# Minibinder contacts with a family 9 glycosyltransferase

The target is a glycosyltransferase family 9 protein from Enterobacterales, and the sequence used may represent a single domain of it. Its binding site combined short helices with loops rich in histidine and tryptophan, against which a 63-residue minibinder laid its β-strands.

Target sequence: MTCGVTPDERIIALQISARKPGQQWSAGNFITLARLIAERYRCRMFLFWSPGESSNPMHPGDDIKAEYITGLAAGYGLEAVPTRTLEELKAALSLCSAVVSSDGGAVHVAAALGLQVVALYGNSDPAHWHPWHVPHQTLRGSREHVNDISPEDVIRAIDPLINSSGEPGTGAWISASPASA

Starting binder: MLTLEEAKEKLKDYNILEEREIEDEDSTLYVFLAEDSNGNEVIVIFSDREGPQITVSALRRRR

In silico complex, binder last:
């Protein structure tokens, strides 16, 4: 199955920023995931992260991680998209059809925008913190750390979301009402 | 800086179904699942440091 790749087709967001260490999926996992997505779907990808303050080395954000990932994965169609504000995040996510992200603000913004979501959980309870109103898949790492989730597990989670043409995915879909006229 | 109470006041005409606070390095997001007076469910997101709300999803009940 492919995602129906054309020049103006799907973009998958890879959001790397997470507040808690147990929610921080490794750079290597993101690089491997980007390769697998490119091989399987030939989709464009945006890498999202919270940039640091350039004038303050005590607040570097995730710039170093983002540079490492993009340096090794740019050939897979992964484009760097730093997002400093909620409005920048909203605007950039609005160009995407799906997101892979640890539990946090980006998951909820993506859900509010109607994106399909693969959410990674370490020590959070997916039943309580899952995205609302969108097709989604939740994956939980063993021992309360997202790094126990493999890129291959994420690919398997993406498949039903990409292949569900107007149907909910296989994940926990909390509520969806048809748009009414 | 927008407080949770102030964010809820902006939703006074809605029936709030669920709410969450999500802490970031330098901000807090207030995320609401709410129902408007017509029964449409929406997700509304405020940042305590950014004034405008983000209202994205409107789920309607009837045709």
């Amino acid at each position: 199955m492919t995602c129906g790749v054309t020049p103006d087709e799907r973009i998958i967001a890879l959001q790397i920023s997470a507040r808690k260490p147990g929610q921080q999926w490794s750079a290597g996992n993101f690089i491997t995931l980007a390769r697998l997505i490119a091989e399987r779907y030939r989709c464009r990808m945006f890498l999202f992260w919270s940039p640091g303050e350039s004038s303050n080395p005590m607040h570097p954000g995730d710039d170093i991680k983002a540079e490492y990932i993009t340096g090794l994965a740019a050939g897979y169609g992964l484009e760097a998209v730093p997002t400093r504000t909620l409005e920048e995040l909203k605007a950039a996510l609005s160009l995407c059809s799906a997101v892979v992200s640890s539990d946090g603000g980006a998951v909820h913004v993506a859900a509010a925008l109607g994106l399909q979501v693969v959410a990674l959980y370490g020590n959070s309870d997916p039943a309580h913190w899952h995205p609302w109103h969108v097709p989604h898949q939740t994956l939980r790492g063993s021992r309360e750390h997202v790094n126990d989730i493999s890129p291959e597990d994420v690919i398997r989670a993406i498949d039903p979301l990409i292949n569900s043409s107007g149907e909910p995915g296989t994940g926990a879909w909390i509520s969806a009402s048809p748009a009414s006229a | 800086m927008l407080t949770l109470e102030e964010a809820k006041e902006k939703l006074k005409d809605y029936n709030i179904l669920e709410e969450r606070e999500i802490e970031d390095e330098d901000s807090t997001l207030y995320v609401f699942l709410a129902e408007d007076s017509n029964g449409n469910e929406v997700i509304v997101i405020f940042s305590d440091r950014e004034g405008p709300q983000i209202t994205v999803s409107a789920l309607r009940r009837r045709r």

All structures and effects described here came from computational prediction, not from measurement.

## The binder's tail and first strand

Round 1 made the replacement R63P, which was predicted to be harmless. Neither arginine nor proline at the binder's last position kept steady contact with the target. The parent sequence, meaning the best design so far, was retained, as it was whenever a round brought no gain.

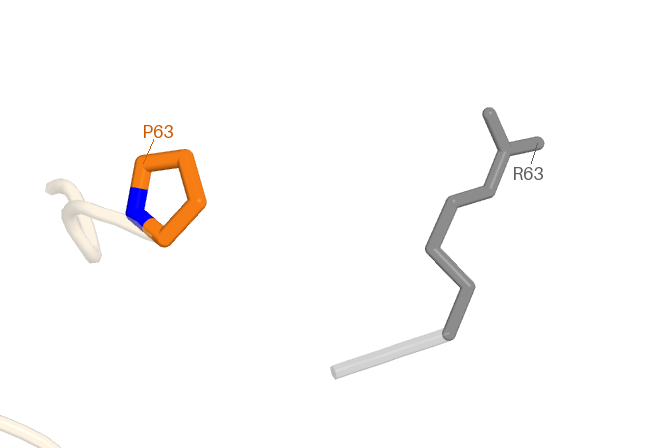
R63P, with no target residue near enough to draw; in the close-ups the old side chain is gray, the new one orange and target residues blue. Each close-up shows one of several predicted models, with close polar atoms joined by dashes; some don't hold up in repeat predictions, and the text doesn't count them.

With E18Q in round 2, predicted binding stayed about the same. Binder Glu18, on the first strand, had rested against target Trp132. Glutamine kept that contact and added a hydrogen bond to it, but binder Arg20 lost its hydrogen bond to the backbone of target His130. The gain and loss may have cancelled.

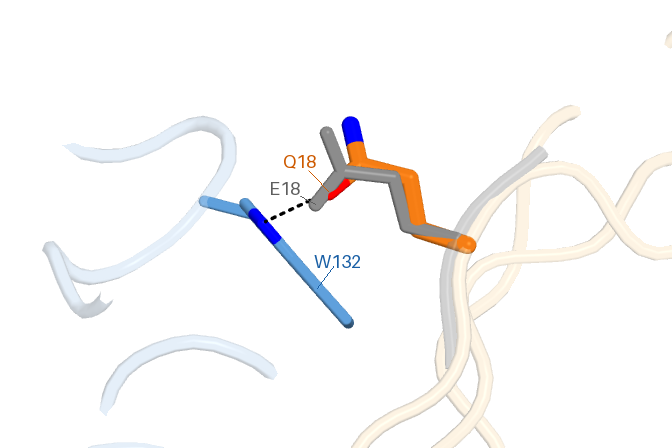
E18Q beside target Trp132.

Round 3 introduced E23Y, with little expected effect on affinity. Binder Glu23, further along the same strand, had formed a salt bridge with target Arg19. Tyrosine still lay against the arginine without the charge pairing, suggesting that the salt bridge was dispensable or that ring contact could substitute for it.

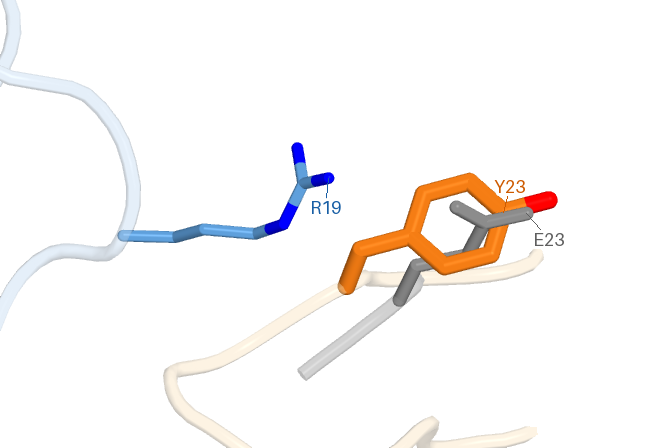
E23Y beside target Arg19.

## The sheet face and its borders

L33V, in round 4, was predicted to be harmful. Binder Leu33 had reached from the second strand to target Trp132 and His133, and with valine the complex could not be modelled reliably. The shorter, β-branched side chain probably covered those rings less well, though no dependable structure showed this.

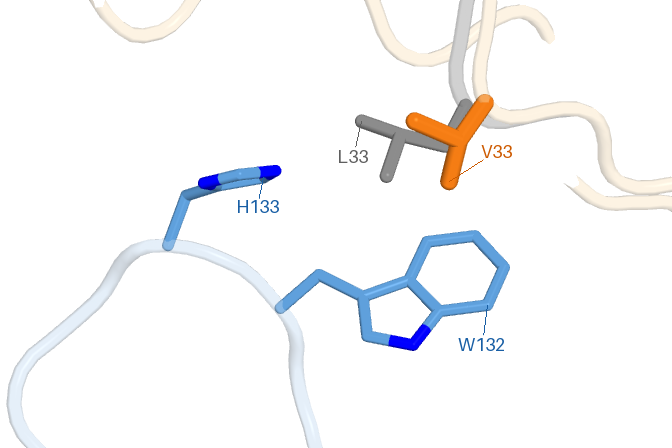
L33V with target Trp132 and His133.

The replacement R60Q in round 5 left predicted binding essentially unchanged. Binder Arg60, on the fourth strand, had no lasting target contact, and glutamine only grazed target His133. The positive charge seemed to matter little in this parent sequence.

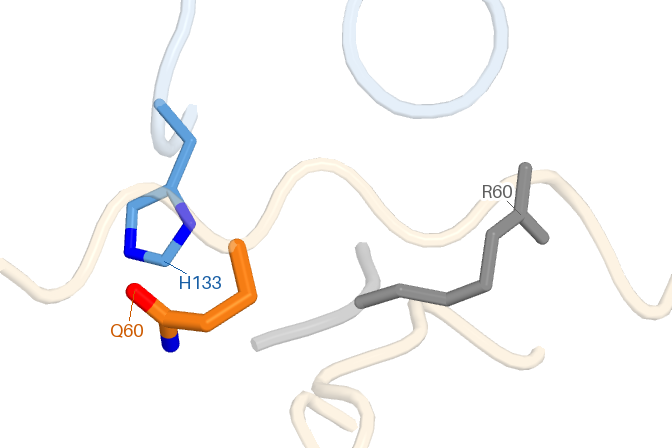
R60Q near target His133.

Round 6 tested I45V, and predicted binding was weaker. Binder Ile45, on the third strand, had made a hydrophobic contact with target Val109 on a helix. The variant yielded no trustworthy arrangement of the complex, so it remained an inference that isoleucine's extra carbon was needed to fill this space.

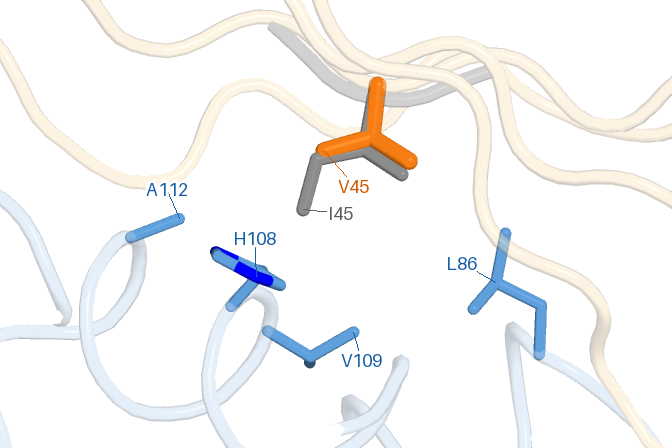
I45V, laid onto the earlier pose, with target Leu86, His108, Val109 and Ala112.

In round 7, I54V was predicted to be harmless. Binder Ile54 had leaned on target Leu86, whereas valine merely brushed target Glu87. The same trimming as in round 6 was thus tolerated here, perhaps because a loop adjusts more easily than the middle of a sheet.

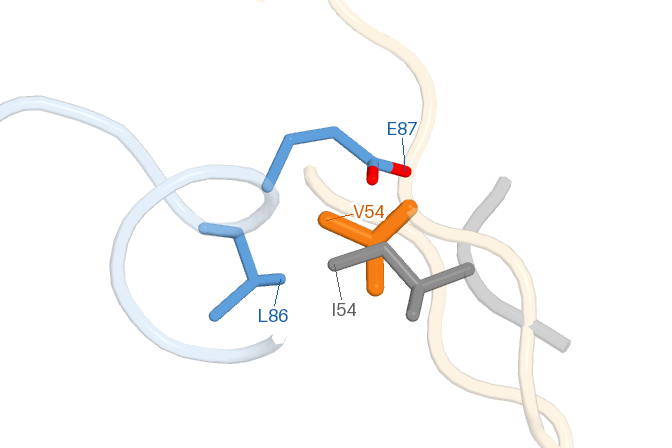
I54V near target Leu86 and Glu87.

## The loop between the first two strands

Round 8 brought D26Y, which was expected to enhance affinity. Binder Asp26 had made no consistent contact from this loop. Tyrosine settled against target Ser50 and Arg84 and hydrogen-bonded to target Thr83, including its backbone, while the binder shifted on the target. A long ring tipped with a hydroxyl plausibly suited this partly polar surface, which aspartate had not engaged. The variant became the parent sequence.

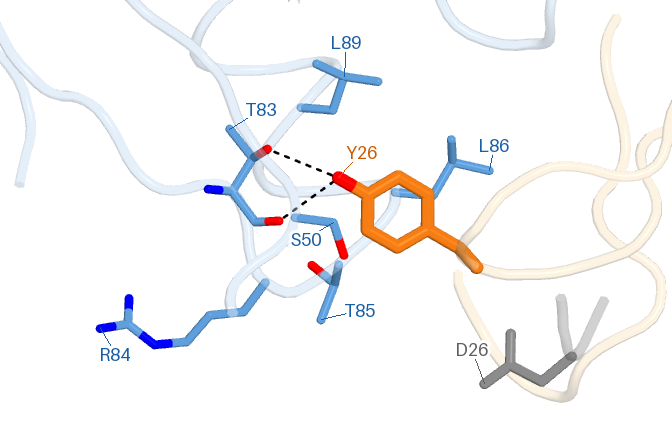
D26Y among target Ser50, Thr83, Arg84, Thr85, Leu86 and Leu89.

Round 9 combined E25F and N40Y, and predicted binding was stronger. Binder Glu25 had touched target Ser17 and Ala18 and hydrogen-bonded to the backbone of Ala18 and Arg19. Phenylalanine gave up those bonds but spread across all of these residues and target Ser50, which binder Tyr26 left as the pose moved again. Position 40, on the binder's third strand, had no steady contact as either asparagine or tyrosine. The broader aromatic contact was a possible explanation, but neither replacement was tested alone, so the credit could not be assigned. Both were carried forward.

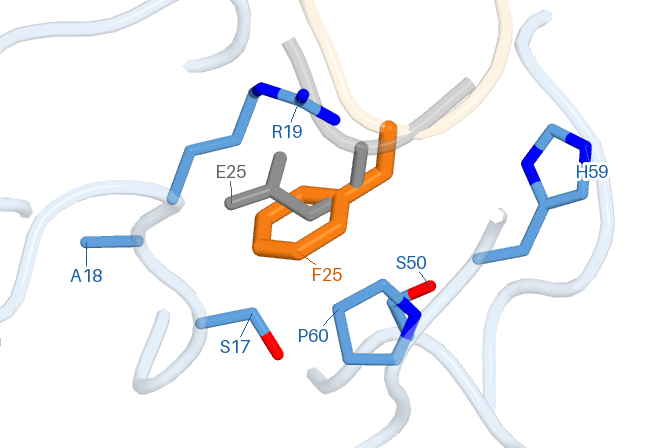
E25F with target Ser17, Ala18, Arg19, Ser50, His59 and Pro60.

## Around target His133

L59K was predicted to be helpful in round 10. Binder Leu59, on the fourth strand, had touched target His133 in the starting design but no longer did so steadily in the parent sequence. Lysine lay along His133 and hydrogen-bonded to its backbone. Its flexible carbon chain and polar tip probably fitted this edge better than a purely hydrophobic group, and it was kept.

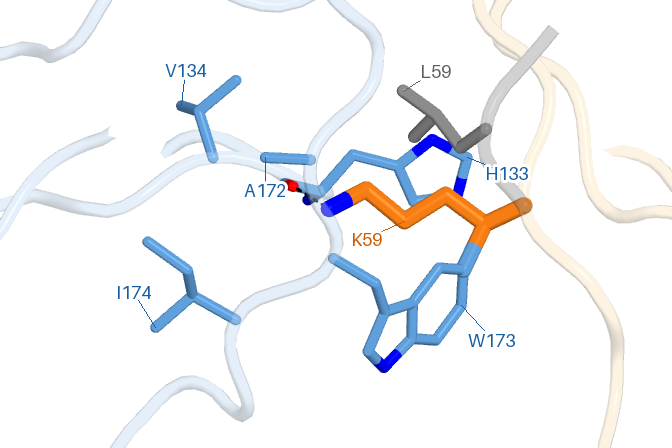
L59K with target His133, Val134, Ala172, Trp173 and Ile174.

E41G followed in round 11 and was expected to reduce affinity. Binder Glu41, on the third strand, had hydrogen-bonded to target His133, which glycine hardly reached. The binder moved, losing its Leu33 contact with His133, its Tyr26 contact with target Leu89 and its Glu23 salt bridge. New contacts from binder Asp24 to target Gly105 and from Tyr26 to target Ser50 evidently did not compensate. Glutamate may have helped fix the orientation, although glycine can also destabilize a strand. The replacement was dropped.

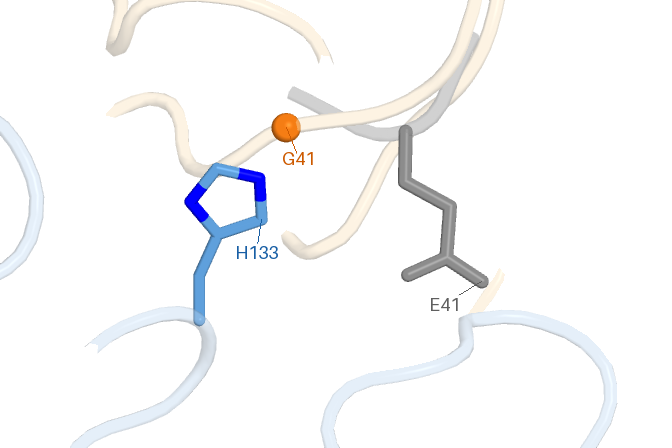
E41G beside target His133.

## Target Arg19 and the helical surface

Round 12 made E23D, and predicted binding held level. Aspartate preserved the glutamate's salt bridge with target Arg19 and added a hydrogen bond through its own backbone. Elsewhere, binder Ile54 lost its contacts with target Leu86 and Lys90, and binder Thr55 left target Ala112. Together with E23Y, this suggested a tolerant position, and Glu23 stayed.

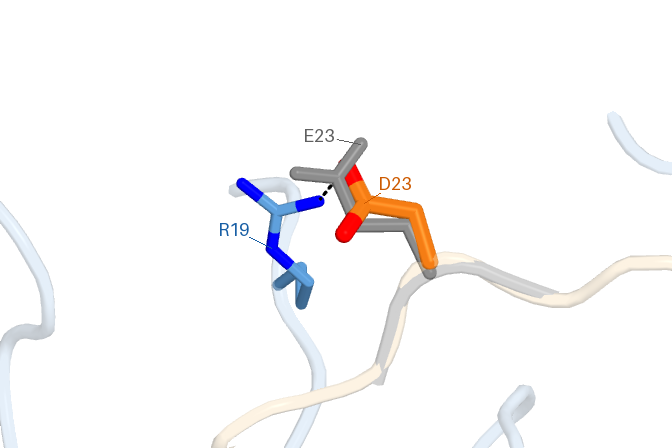
E23D beside target Arg19.

V56S, in round 13, was expected to enhance affinity greatly. In the parent sequence, binder Val56 had only skimmed target Ala112 from its loop, while serine fitted against it. Binder Tyr40 now met target Ala176, binder Glu41 met target Trp173, and binder Pro52 met target Leu86. Binder Glu50 and Ile54 lost hydrogen bonds to target Leu86 and Lys90, respectively, and binder Thr55 left Ala112. The local contact alone did not explain so large a gain, but a smaller residue may have let the binder seat more closely. This variant became the parent sequence.

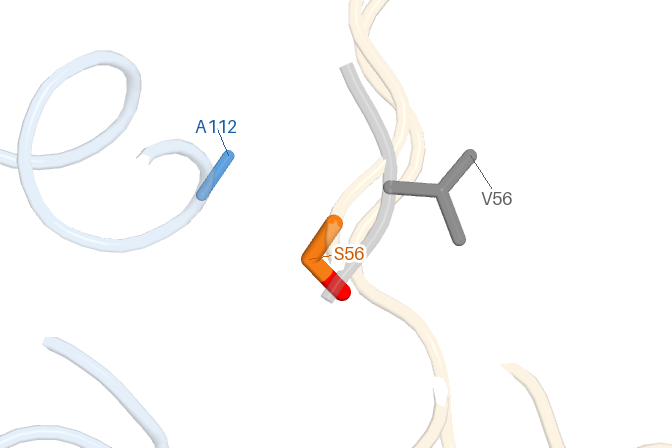
V56S against target Ala112.

## The patch from target Gly104 to Trp132

With I22K in round 14, predicted binding was far weaker. Binder Ile22, on the first strand, had nestled against target Gly104, His108 and Trp129. Lysine retained Gly104 and Trp129 and formed a salt bridge with target Asp103, but lost His108. Further away, binder Tyr40 and Ala58 parted from target Ala176, and binder Lys59 from target Trp173. The new ion pair apparently could not replace a compact hydrophobic side chain among these rings, so Ile22 remained.

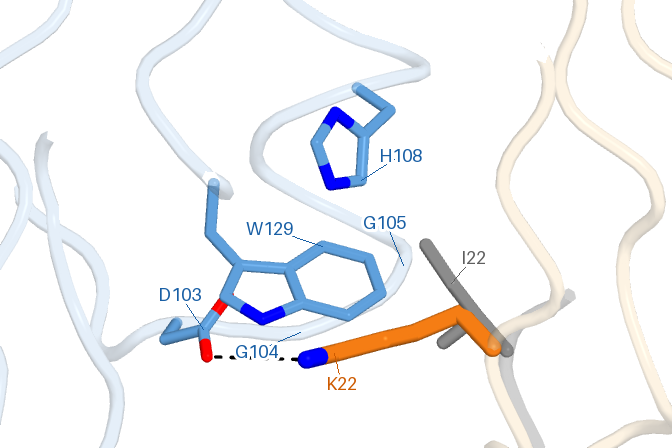
I22K with target Asp103, Gly104, Gly105, His108 and Trp129.

Round 15 tried D24N, which was predicted to be harmful. Binder Asp24, in the loop after the first strand, had only slight contact with target Arg19 and Gly105, and asparagine had none that persisted. Binder Glu41 also lost its hold on target His133 and Trp173. The local contacts explained little, though the negative charge may have attracted Arg19 or helped shape the loop. Aspartate was retained.

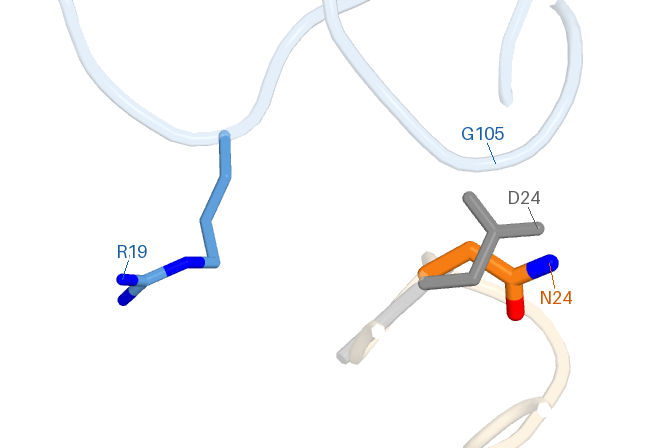
D24N near target Arg19 and Gly105.

Round 16 repeated L33V on the current parent sequence, and it was expected to reduce affinity sharply. Valine still touched target Trp132 but, unlike leucine, missed His133. Binder Arg20 also lost its contacts with target His108 and Trp132 and its hydrogen bond to the backbone of His130. As in round 4, leucine's reach appeared important, perhaps also for keeping neighbouring side chains in place. The replacement was rejected.

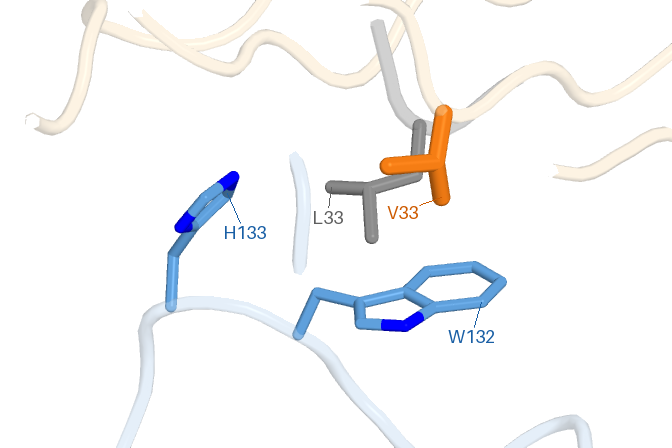
L33V in the later parent sequence, with target Trp132 and His133.

## What the target favored

The best design was the one from round 13, carrying E25F, D26Y, N40Y, V56S and L59K. Its predicted binding was far stronger than that of the starting binder, and its interface was modelled with confidence.

Final binder: MLTLEEAKEKLKDYNILEEREIEDFYSTLYVFLAEDSNGYEVIVIFSDREGPQITSSAKRRRR

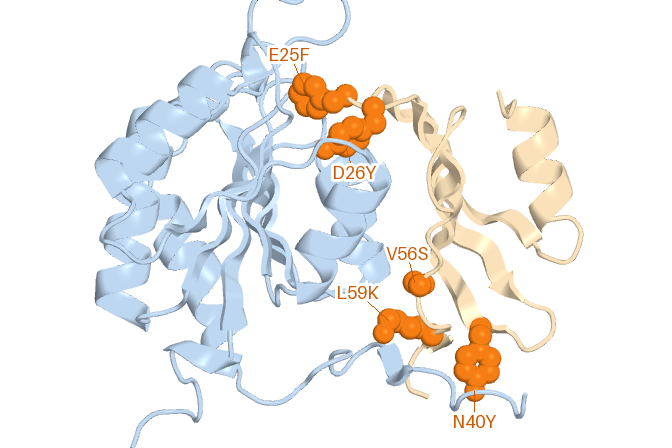
The whole final complex, with the target pale blue, the binder pale orange and side chains that differ from the start as orange spheres.

The predictions favored full-sized hydrophobic side chains on the binder's sheet: Ile22 against target Gly104, His108 and Trp129, Leu33 across Trp132 and His133, and Ile45 against His108 and Val109. Binder Arg20, Val31 and Ile43 shared this surface but were never varied.

Around that core, the models favored a hydrogen-bonding aromatic at binder position 26 facing target Thr83 through Leu89, a small serine at 56 against Ala112, and the long polar side chains of Glu41 and Lys59 near His133 and Trp173. Binder Phe25 and Tyr40 were supported only as a pair. Binder residues 58 to 62 also ran alongside target Gly171 to Ala176, forming backbone hydrogen bonds.

Binder positions 18, 23, 54, 60 and 63 tolerated the replacements tried, although Ile54 and Arg60 were tested before they had acquired their final contacts. The predictions argued against shortening Leu33 or Ile45, putting a positive charge at position 22, removing the Glu41 side chain, or neutralizing Asp24.